# PAAR Motif Protein: Reading a Nanobody Interface Change by Change

Target, PAAR motif protein: MGQPAAKQGDKIVGVDIHIVMVPTPAGEVPTPLPHPFAGTIDGGLSSNVKINGKPAATVSSTATNSPKHIPTPPGTRFQKQPTDKATIQMGSFTVKINGKQAARMGDVAMTCNDPTDAPMGTVVTVGAPTVMIG

Starting nanobody, numbered sequentially from its first residue: QVQLVESGGRLVQTGGSLRLSCAASGDTFRIKVMGWFRQAPGKEREFVAAISWFNGGPYYADSVAGRFTISRDNAKNTVALQMNSLKPEDTAIYYCAASLGYPDYDDFDYWGQGTQVTVSS

Here is the predicted structure of the unmutated complex.
């Protein structure tokens, strides 16, 4: 049972944990809070293989979160500025594009998180599936 | 630091079903991917299925897609392979594997001893 191949314009979605600073009468308290990530795959794409006319995504392809994270209330600022980036971490075991695993719907992506990036992202393809990868 | 123990391999008839299980023990908190490979006599070991530990996303070789299902039991650090519609070409030693990283193909860090599956015609 295969999954739709991923390409430029597809999404990486997840929930990031970032530490925000919460004001109190005694000072700011660092507080880990959830931040929805919804990024568009826009980098590290194949130069020569296309899916539905769009460059194919692989392991190491990147996505940009848009809109950028803002501190989840009651936080007023981030302890560490989020990078707002995701990177596809694992793809097909049977199909490679230019020496890298082809990415597909459901594949794991690293997203920006505190204290360090974490595999909280999932690739979600958009539009009608035309190429299926196992 | 991680030990993998497969079970469930046996002789079955063509068209039959079989469930393999793999239990992980030791330093299991760092496992990111578990999977199954198989090796028939005179052939190279080949990928069968894998599952991402964090999001449960499964991966299958084309030859088993639609017939085999990989799953995990969160409570017991186990992974299972449900094998349906078995064919003689599924005959092999099946190996469980675990990785502390995100493997490219067969570069898993830990391997079990294998369990024999034989599918008779």
């Amino acid at each position: 049972m295969g999954q739709p191949a991923a390409k430029q314009g597809d999404k990486i979605v997840g929930v990031d944990i970032h530490i925000v600073m919460v004001p109190t009468p005694a000072g700011e308290v660092p507080t880990p809070l959830p931040h929805p990530f919804a990024g568009t795959i826009d980098g590290g794409l194949s130069s020569n293989v296309k899916i539905n006319g769009k460059p194919a995504a692989t392991v190491s392809s990147t996505a940009t979160n848009s809109p950028k994270h803002i501190p989840t209330p009651p936080g007023t600022r981030f302890q560490k500025q989020p990078t707002d980036k995701a990177t596809i971490q694992m793809g097909s075991f049977t199909v490679k594009i230019n020496g890298k695993q082809a990415a597909r719907m459901g594949d794991v992506a690293m997203t920006c998180n505190d204290p360090t990036d974490a595999p909280m992202g999932t690739v979600v393809t958009v539009g009608a599936p035309t190429v299926m990868i196992g | 630091q991680v030990q993998l123990v497969e079970s469930g391999g046996r002789l079955v008839q063509t068209g039959g079903s079989l469930r393999l299980s793999c239990a992980a023990s030791g330093d299991t908190f760092r496992i990111k991917v578990m999977g199954w490979f198989r090796q028939a006599p005179g052939k190279e070991r080949e990928f069968v299925a894998a599952i991402s530990w964090f999001n449960g996303g499964p991966y299958y070789a084309d030859s088993v897609a639609g017939r085999f299902t990989i799953s995990r039991d969160n409570a017991k650090n186990t992974v299972a392979l449900q094998m349906n519609s078995l064919k003689p070409e599924d005959t092999a030693i099946y190996y469980c594997a675990a990785s502390l990283g995100y493997p490219d193909y067969d570069d898993f860090d830990y391997w079990g001893q294998g369990t024999q599956v034989t599918v008779s015609s």

Every structure and every binding outcome described here is a computer prediction, not a laboratory measurement.

## P58M/Y59H

Both changes sit side by side in CDR2, the binder's second variable loop: Pro58 becomes methionine and Tyr59 becomes histidine. Together they are predicted to be beneficial. In the starting design, Tyr59 packs against the target's Met90, Gly91, Phe93, Arg104 and Asp107, and hydrogen-bonds to Asp107. His59 keeps all of that packing except at Asp107, and its hydrogen bond goes to Arg104 instead. Position 58 looks the same before and after, with its backbone hydrogen-bonded to Arg104. Nearby, the binder's Asn55 gains a hydrogen bond to Thr122, which may contribute to the gain. The two changes are not separated, so neither earns the credit alone. This variant becomes the template.

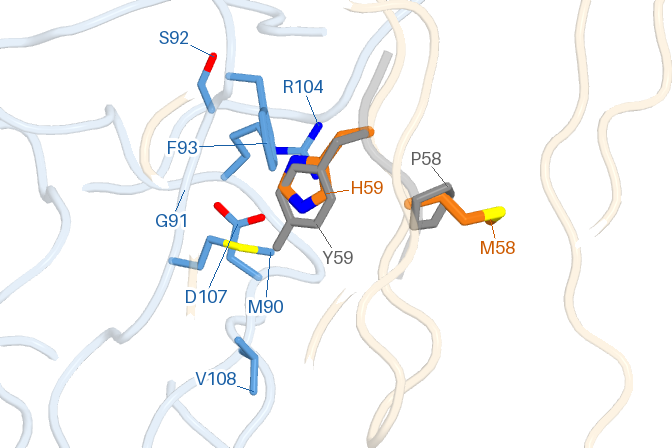
P58M/Y59H beside target residues Met90, Phe93, Arg104 and Asp107, with the old side chains in gray, the new ones in orange and the target in blue. Each close-up shows one of several predicted models, with close polar atoms joined by dashes; the discussion ignores those that don't recur across predictions.

## H59E/Y105F

Here His59 in CDR2 becomes glutamate, and Tyr105 in CDR3, the third variable loop, becomes phenylalanine. Predicted affinity falls sharply. In the template, His59 lies over Met90, Gly91, Phe93 and Arg104 and hydrogen-bonds to Arg104, while Tyr105 packs against Phe93. The model finds no reliable placement for the variant, so its new contacts cannot be read. One plausible factor is that glutamate has no aromatic ring to cover Met90 and Phe93, though the pair leaves the blame unassigned. The template stays as it was.

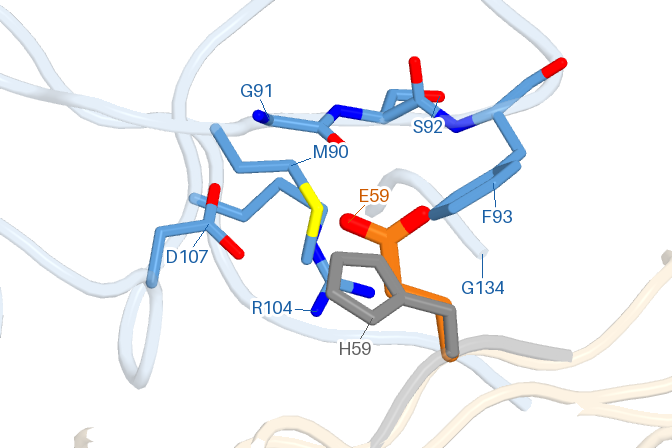
H59E laid onto the earlier design's pose, near target residues Met90, Phe93, Arg104 and Asp107.

## G57N

Gly57, also in CDR2, becomes asparagine. On its own, this change is predicted to be advantageous. Glycine has no side chain and makes only slight contact with the target's Gly106. Asn57 packs against Gly106 and hydrogen-bonds to its backbone, and also to Arg104 and Asp107. A small, uncharged side chain that can both donate and accept hydrogen bonds plausibly suits this polar spot. There is a cost elsewhere: the binder's Asn55 no longer packs on Val108, nor Ala65 on Met1. The prediction favors the exchange overall, and Asn57 joins the template.

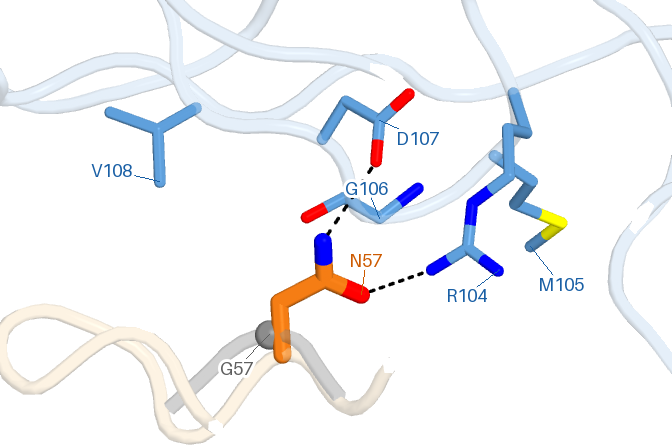
G57N beside target residues Arg104, Gly106 and Asp107.

## H59Y/D104R

This variant returns position 59 to tyrosine and replaces Asp104, in CDR3, with arginine. It is predicted to bind far worse than the template. There, His59 packs on Met90, Phe93 and Arg104, while Asp104 forms a salt bridge with the target's Lys96 and a backbone hydrogen bond to Gln101. No trustworthy pose emerges for the variant. Arginine carries the same positive charge as Lys96, so the salt bridge is lost with nothing supplied in its place, a likely part of the problem. Because tyrosine arrives at the same time, the share of each change stays open. The template is unchanged.

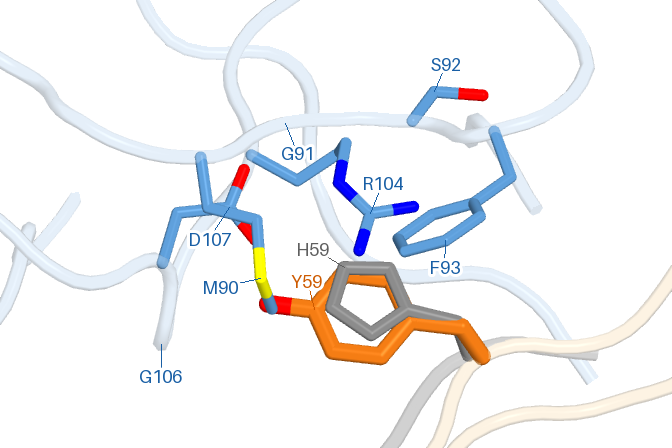
H59Y beside target residues Met90, Phe93, Arg104 and Asp107.

## H59W

His59 becomes tryptophan, with nothing else altered. The change is predicted to be severely damaging. The histidine it replaces packs on Met90, Phe93 and Arg104 of the target; for tryptophan, the modelled position is too uncertain to interpret. Tryptophan is aromatic too, so an aromatic ring by itself does not appear to be enough here. Its much larger size may be what the site cannot accommodate. His59 remains in the template.

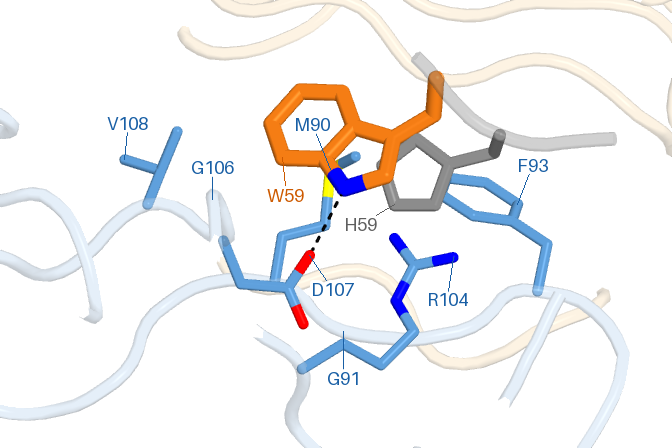
H59W beside target residues Met90, Phe93, Arg104 and Asp107.

## F54N/N57D

Two CDR2 positions change: Phe54 becomes asparagine and Asn57 becomes aspartate. Predicted affinity drops steeply. In the template, Phe54 packs on the target's Pro119 and Met120, and Asn57 makes its hydrogen bonds to Arg104, Asp107 and the backbone of Gly106. The variant has no dependable pose to compare. Replacing a large nonpolar ring with a small polar group probably weakens the hold on Pro119 and Met120, but N57D could also be at fault. The template keeps Phe54 and Asn57.

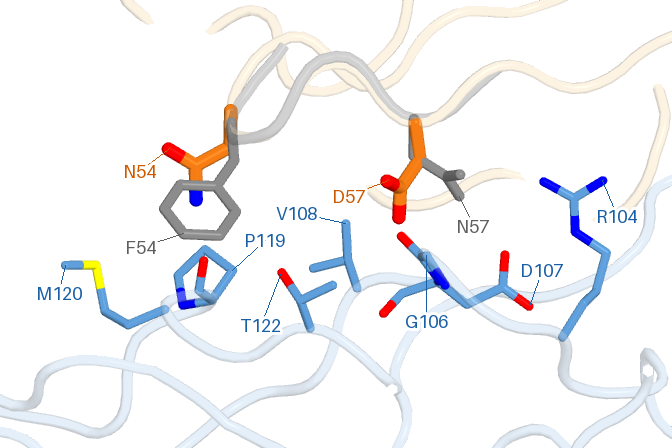
F54N/N57D laid onto the earlier design's pose, near target residues Arg104, Asp107, Pro119 and Met120.

## N57H

Asn57 alone becomes histidine. This is predicted to be strongly deleterious, even though His57 keeps every listed contact of the asparagine: hydrogen bonds to Arg104, Asp107 and the backbone of Gly106, and packing on Gly106. The losses fall on its neighbors. The binder's Phe47, a framework residue, no longer packs on Thr94; the backbone of Met58 loses its hydrogen bond to Arg104; and His59 stops packing on Arg104. The bulkier histidine ring may disturb the residues around it. The template carries on with Asn57.

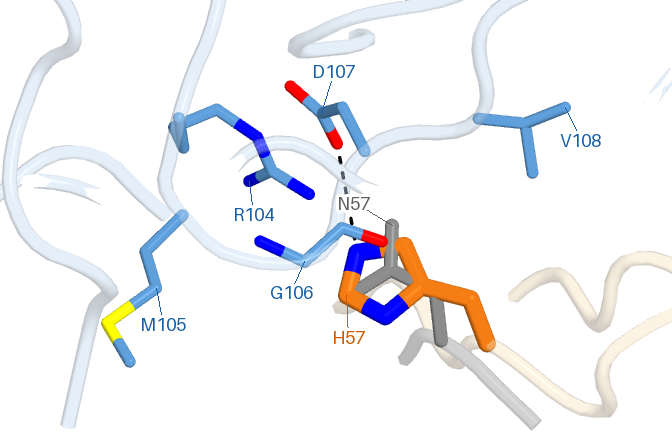
N57H beside target residues Arg104, Gly106 and Asp107.

## S52I/P103A

Ser52 in CDR2 becomes isoleucine, and Pro103 in CDR3 becomes alanine. The pair is predicted to bind far worse. Ser52 has only marginal contact with the target's Met90 and Val108, whereas Pro103 packs on Phe93 and hydrogen-bonds through its backbone to Gln101. The variant's pose is too unsure to show what replaces these contacts. Alanine lacks proline's rigid ring, which may help hold the loop in shape, but the result does not say which change does the harm. The template stands.

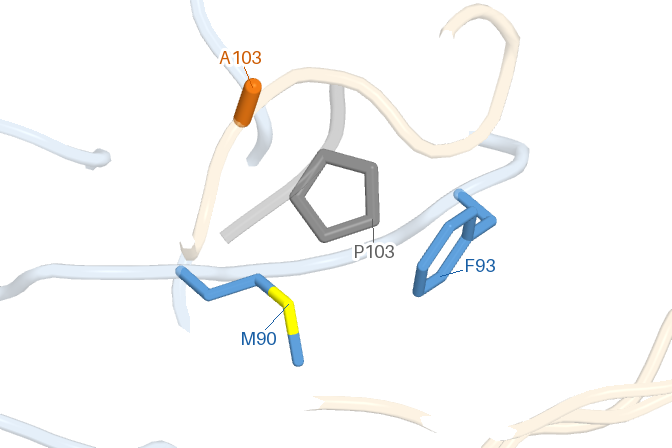
P103A laid onto the earlier design's pose, near target residues Met90 and Phe93.

## N57R

Asn57 becomes arginine, again as a single change. Predicted affinity falls by a wide margin. Asparagine's hydrogen bonds to Arg104, Asp107 and the Gly106 backbone cannot be traced in the variant, whose modelled pose is unreliable. Arginine could in principle pair with Asp107, but it also brings a long, positively charged chain close to the target's own Arg104, and that repulsion may count against it. Asn57 is retained.

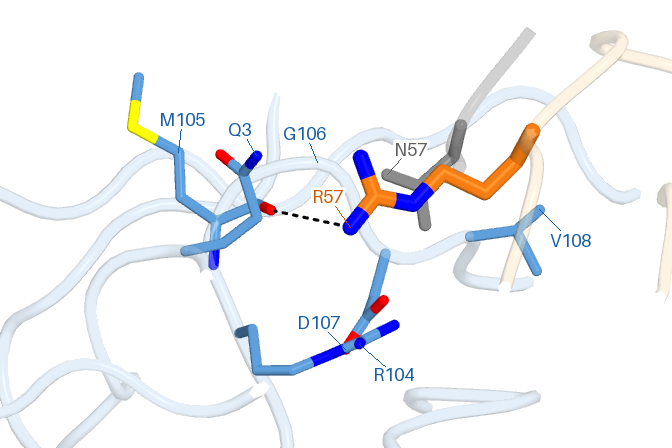
N57R beside target residues Arg104, Gly106 and Asp107.

## V33I

Val33, in CDR1, the first variable loop, becomes isoleucine. This modest enlargement is predicted to be highly damaging. Val33 packs on the target's Met90, and the variant yields no pose firm enough to show how isoleucine sits there. Both side chains are nonpolar, so lost greasiness is not the explanation; a lack of room for the extra carbon is possible, but the contacts do not settle it. The template keeps valine.

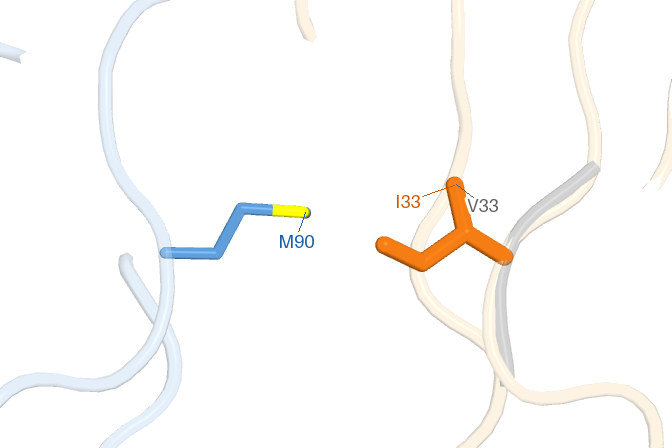
V33I laid onto the earlier design's pose, near target residue Met90.

## P103I

Pro103 becomes isoleucine, this time with no accompanying change. It is predicted to bind much worse than the template. Proline packs on Phe93 and its backbone hydrogen-bonds to Gln101; isoleucine's contacts cannot be assigned with confidence. Since isoleucine is nonpolar and larger than alanine, nonpolar bulk alone does not seem to satisfy this position. Proline's stiffness, absent from both replacements, is a reasonable candidate for what matters. Pro103 stays in the template.

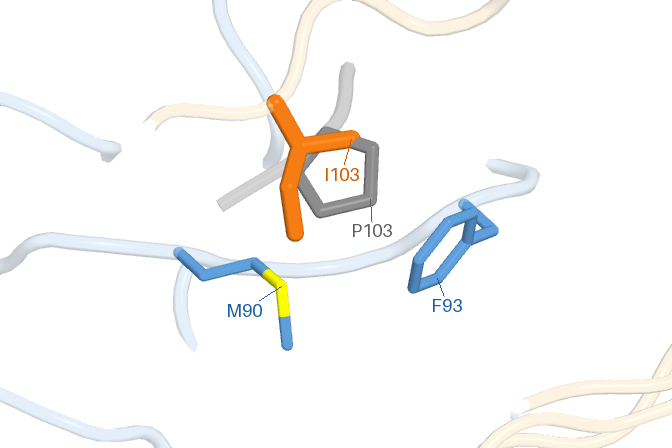
P103I laid onto the earlier design's pose, near target residues Met90 and Phe93.

## D104R/Y105E

Two neighbors in CDR3 change together: Asp104 becomes arginine and Tyr105 becomes glutamate. The pair is predicted to be beneficial. Asp104's salt bridge with Lys96 disappears, but Glu105 forms a new one with the same lysine, giving up Tyr105's packing on Phe93. Arg104 packs on the target's Val59 and Gln101, and its side chain hydrogen-bonds to the backbone of Gln89, while the backbone bond to Gln101 persists. Pro103 also gains packing on Met90. Keeping a negative partner for Lys96 while adding new contacts plausibly explains the gain, which belongs to the pair. Both changes enter the template.

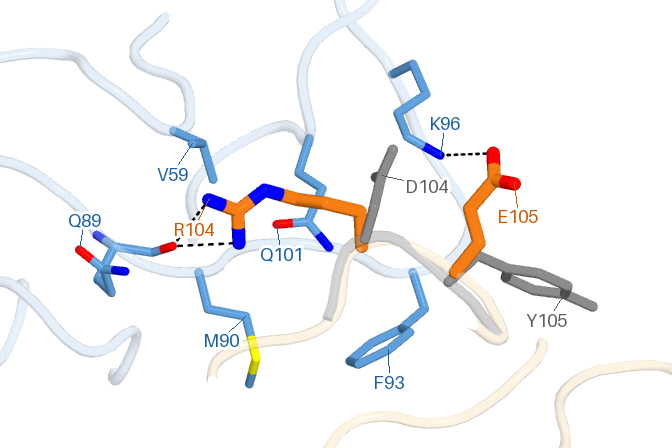
D104R/Y105E beside target residues Val59, Gln89, Lys96 and Gln101.

## N55S/R104Y

Asn55 in CDR2 becomes serine, and Arg104 in CDR3 becomes tyrosine. Predicted affinity falls sharply. In the template, Asn55 hydrogen-bonds to Thr122 and to the backbone of Gly106, and Arg104 spans Val59, Gln89 and Gln101. The variant's arrangement is not confidently resolved. Serine's shorter side chain may not reach both of asparagine's partners, yet losing Arg104 could matter just as much. The template is kept.

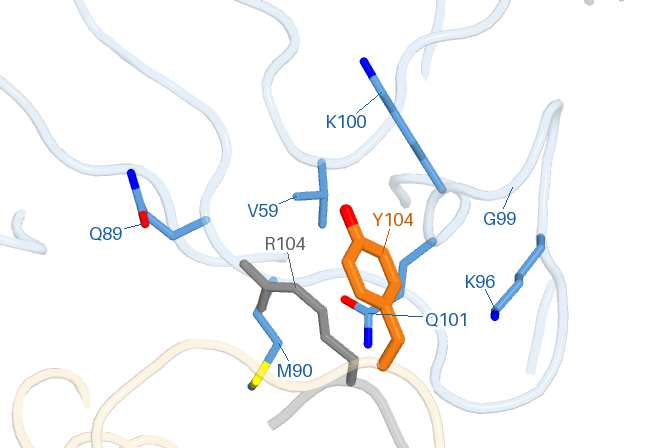
R104Y beside target residues Val59, Gln89, Lys96 and Gln101.

## H59Y/D106G

His59 becomes tyrosine, and Asp106 in CDR3 becomes glycine. The variant is predicted to be strongly deleterious. Tyr59 retains the packing on Met90, Gly91, Phe93 and Arg104, adds Asp107, and moves its hydrogen bond from Arg104 to Asp107. Position 106 has no steady contact with the target either way. Ala65 regains packing on Met1, while Arg104 loses its hydrogen bond to the Gln89 backbone. That single loss hardly accounts for so large a fall, so the contacts leave the result mostly unexplained. The template does not change.

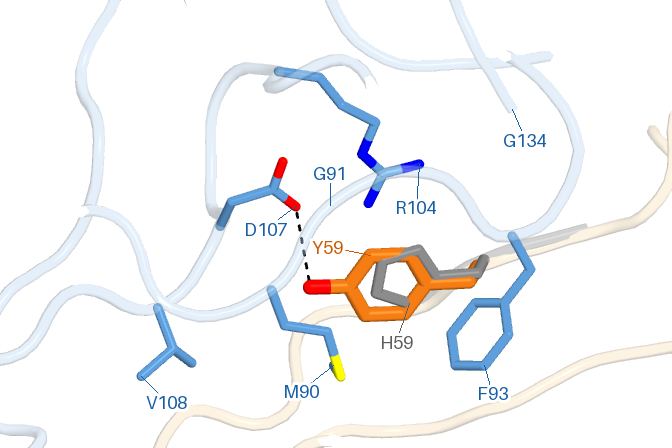
H59Y beside target residues Met90, Phe93, Arg104 and Asp107.

## F54S/H59L

Phe54 becomes serine and His59 becomes leucine, both in CDR2. Predicted binding is far worse. The template's Phe54 packs on Val108, Pro119 and Met120; His59 covers Met90, Gly91, Phe93 and Arg104 and hydrogen-bonds to Arg104. With no credible pose, the replacements cannot be followed. Leucine is nonpolar but cannot make that hydrogen bond, which may be one weakness; the small, polar serine may be another. The template remains in place.

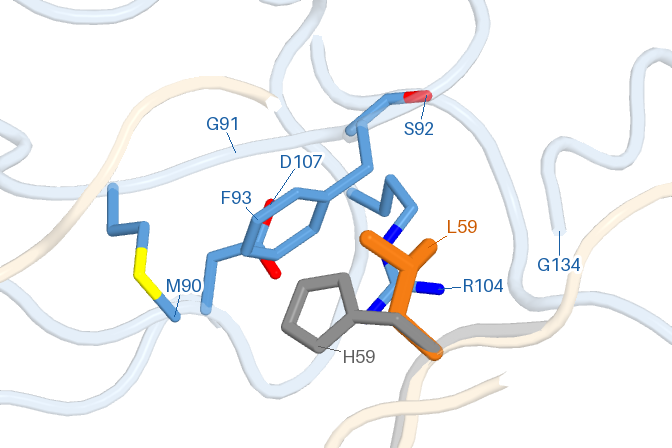
H59L laid onto the earlier design's pose, near target residues Met90, Phe93, Arg104 and Asp107.

## The final design

The best design overall is therefore the D104R/Y105E variant, which carries G57N, P58M, Y59H, D104R and Y105E relative to the start. It is predicted to bind far better than the starting nanobody, with moderate confidence in its modelled interface.

Final nanobody: QVQLVESGGRLVQTGGSLRLSCAASGDTFRIKVMGWFRQAPGKEREFVAAISWFNGNMHYADSVAGRFTISRDNAKNTVALQMNSLKPEDTAIYYCAASLGYPREDDFDYWGQGTQVTVSS

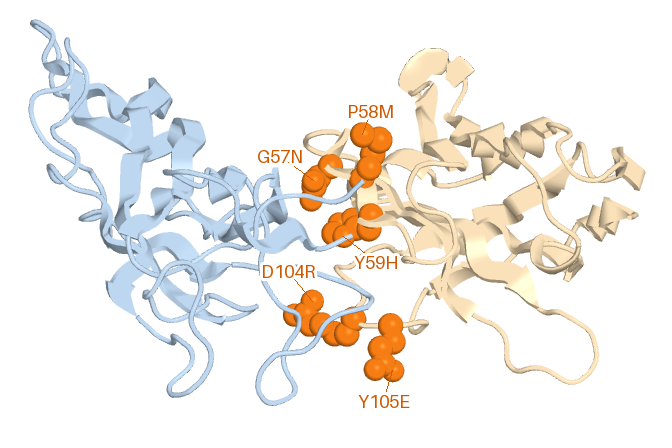
The whole final complex, with the target in pale blue, the binder in pale orange and the side chains that differ from the start as orange spheres.

## What this target wants from a binder

The predictions favor a nonpolar core around the target's Met90 and Phe93, ringed by well-placed polar contacts. In the core, binder position 33 favors valine over isoleucine, and position 103 favors proline: isoleucine fails there alone, and alanine fails alongside another change. Phe47, Tyr102 and Phe108 also pack in this region, but no replacements test them.

Position 59 favors histidine, which combines a modest ring with a hydrogen bond to Arg104. Tryptophan is predicted to be much worse by itself; tyrosine, glutamate and leucine also fare badly, though always with a second change. Position 57 favors asparagine, whose small, neutral side chain serves Arg104, Gly106 and Asp107. Histidine and arginine are best avoided there, and aspartate is doubtful.

Near Pro119 and Met120, a large nonpolar side chain such as Phe54 looks preferable to small polar ones, although both replacements come in pairs. Asn55 is worth keeping for its hydrogen bonds, with similar caution. Finally, Lys96 appears to want a negative partner. Aspartate at 104 can provide it, but the favored arrangement is glutamate at 105 with arginine at 104, best treated as a unit because neither change is tested alone.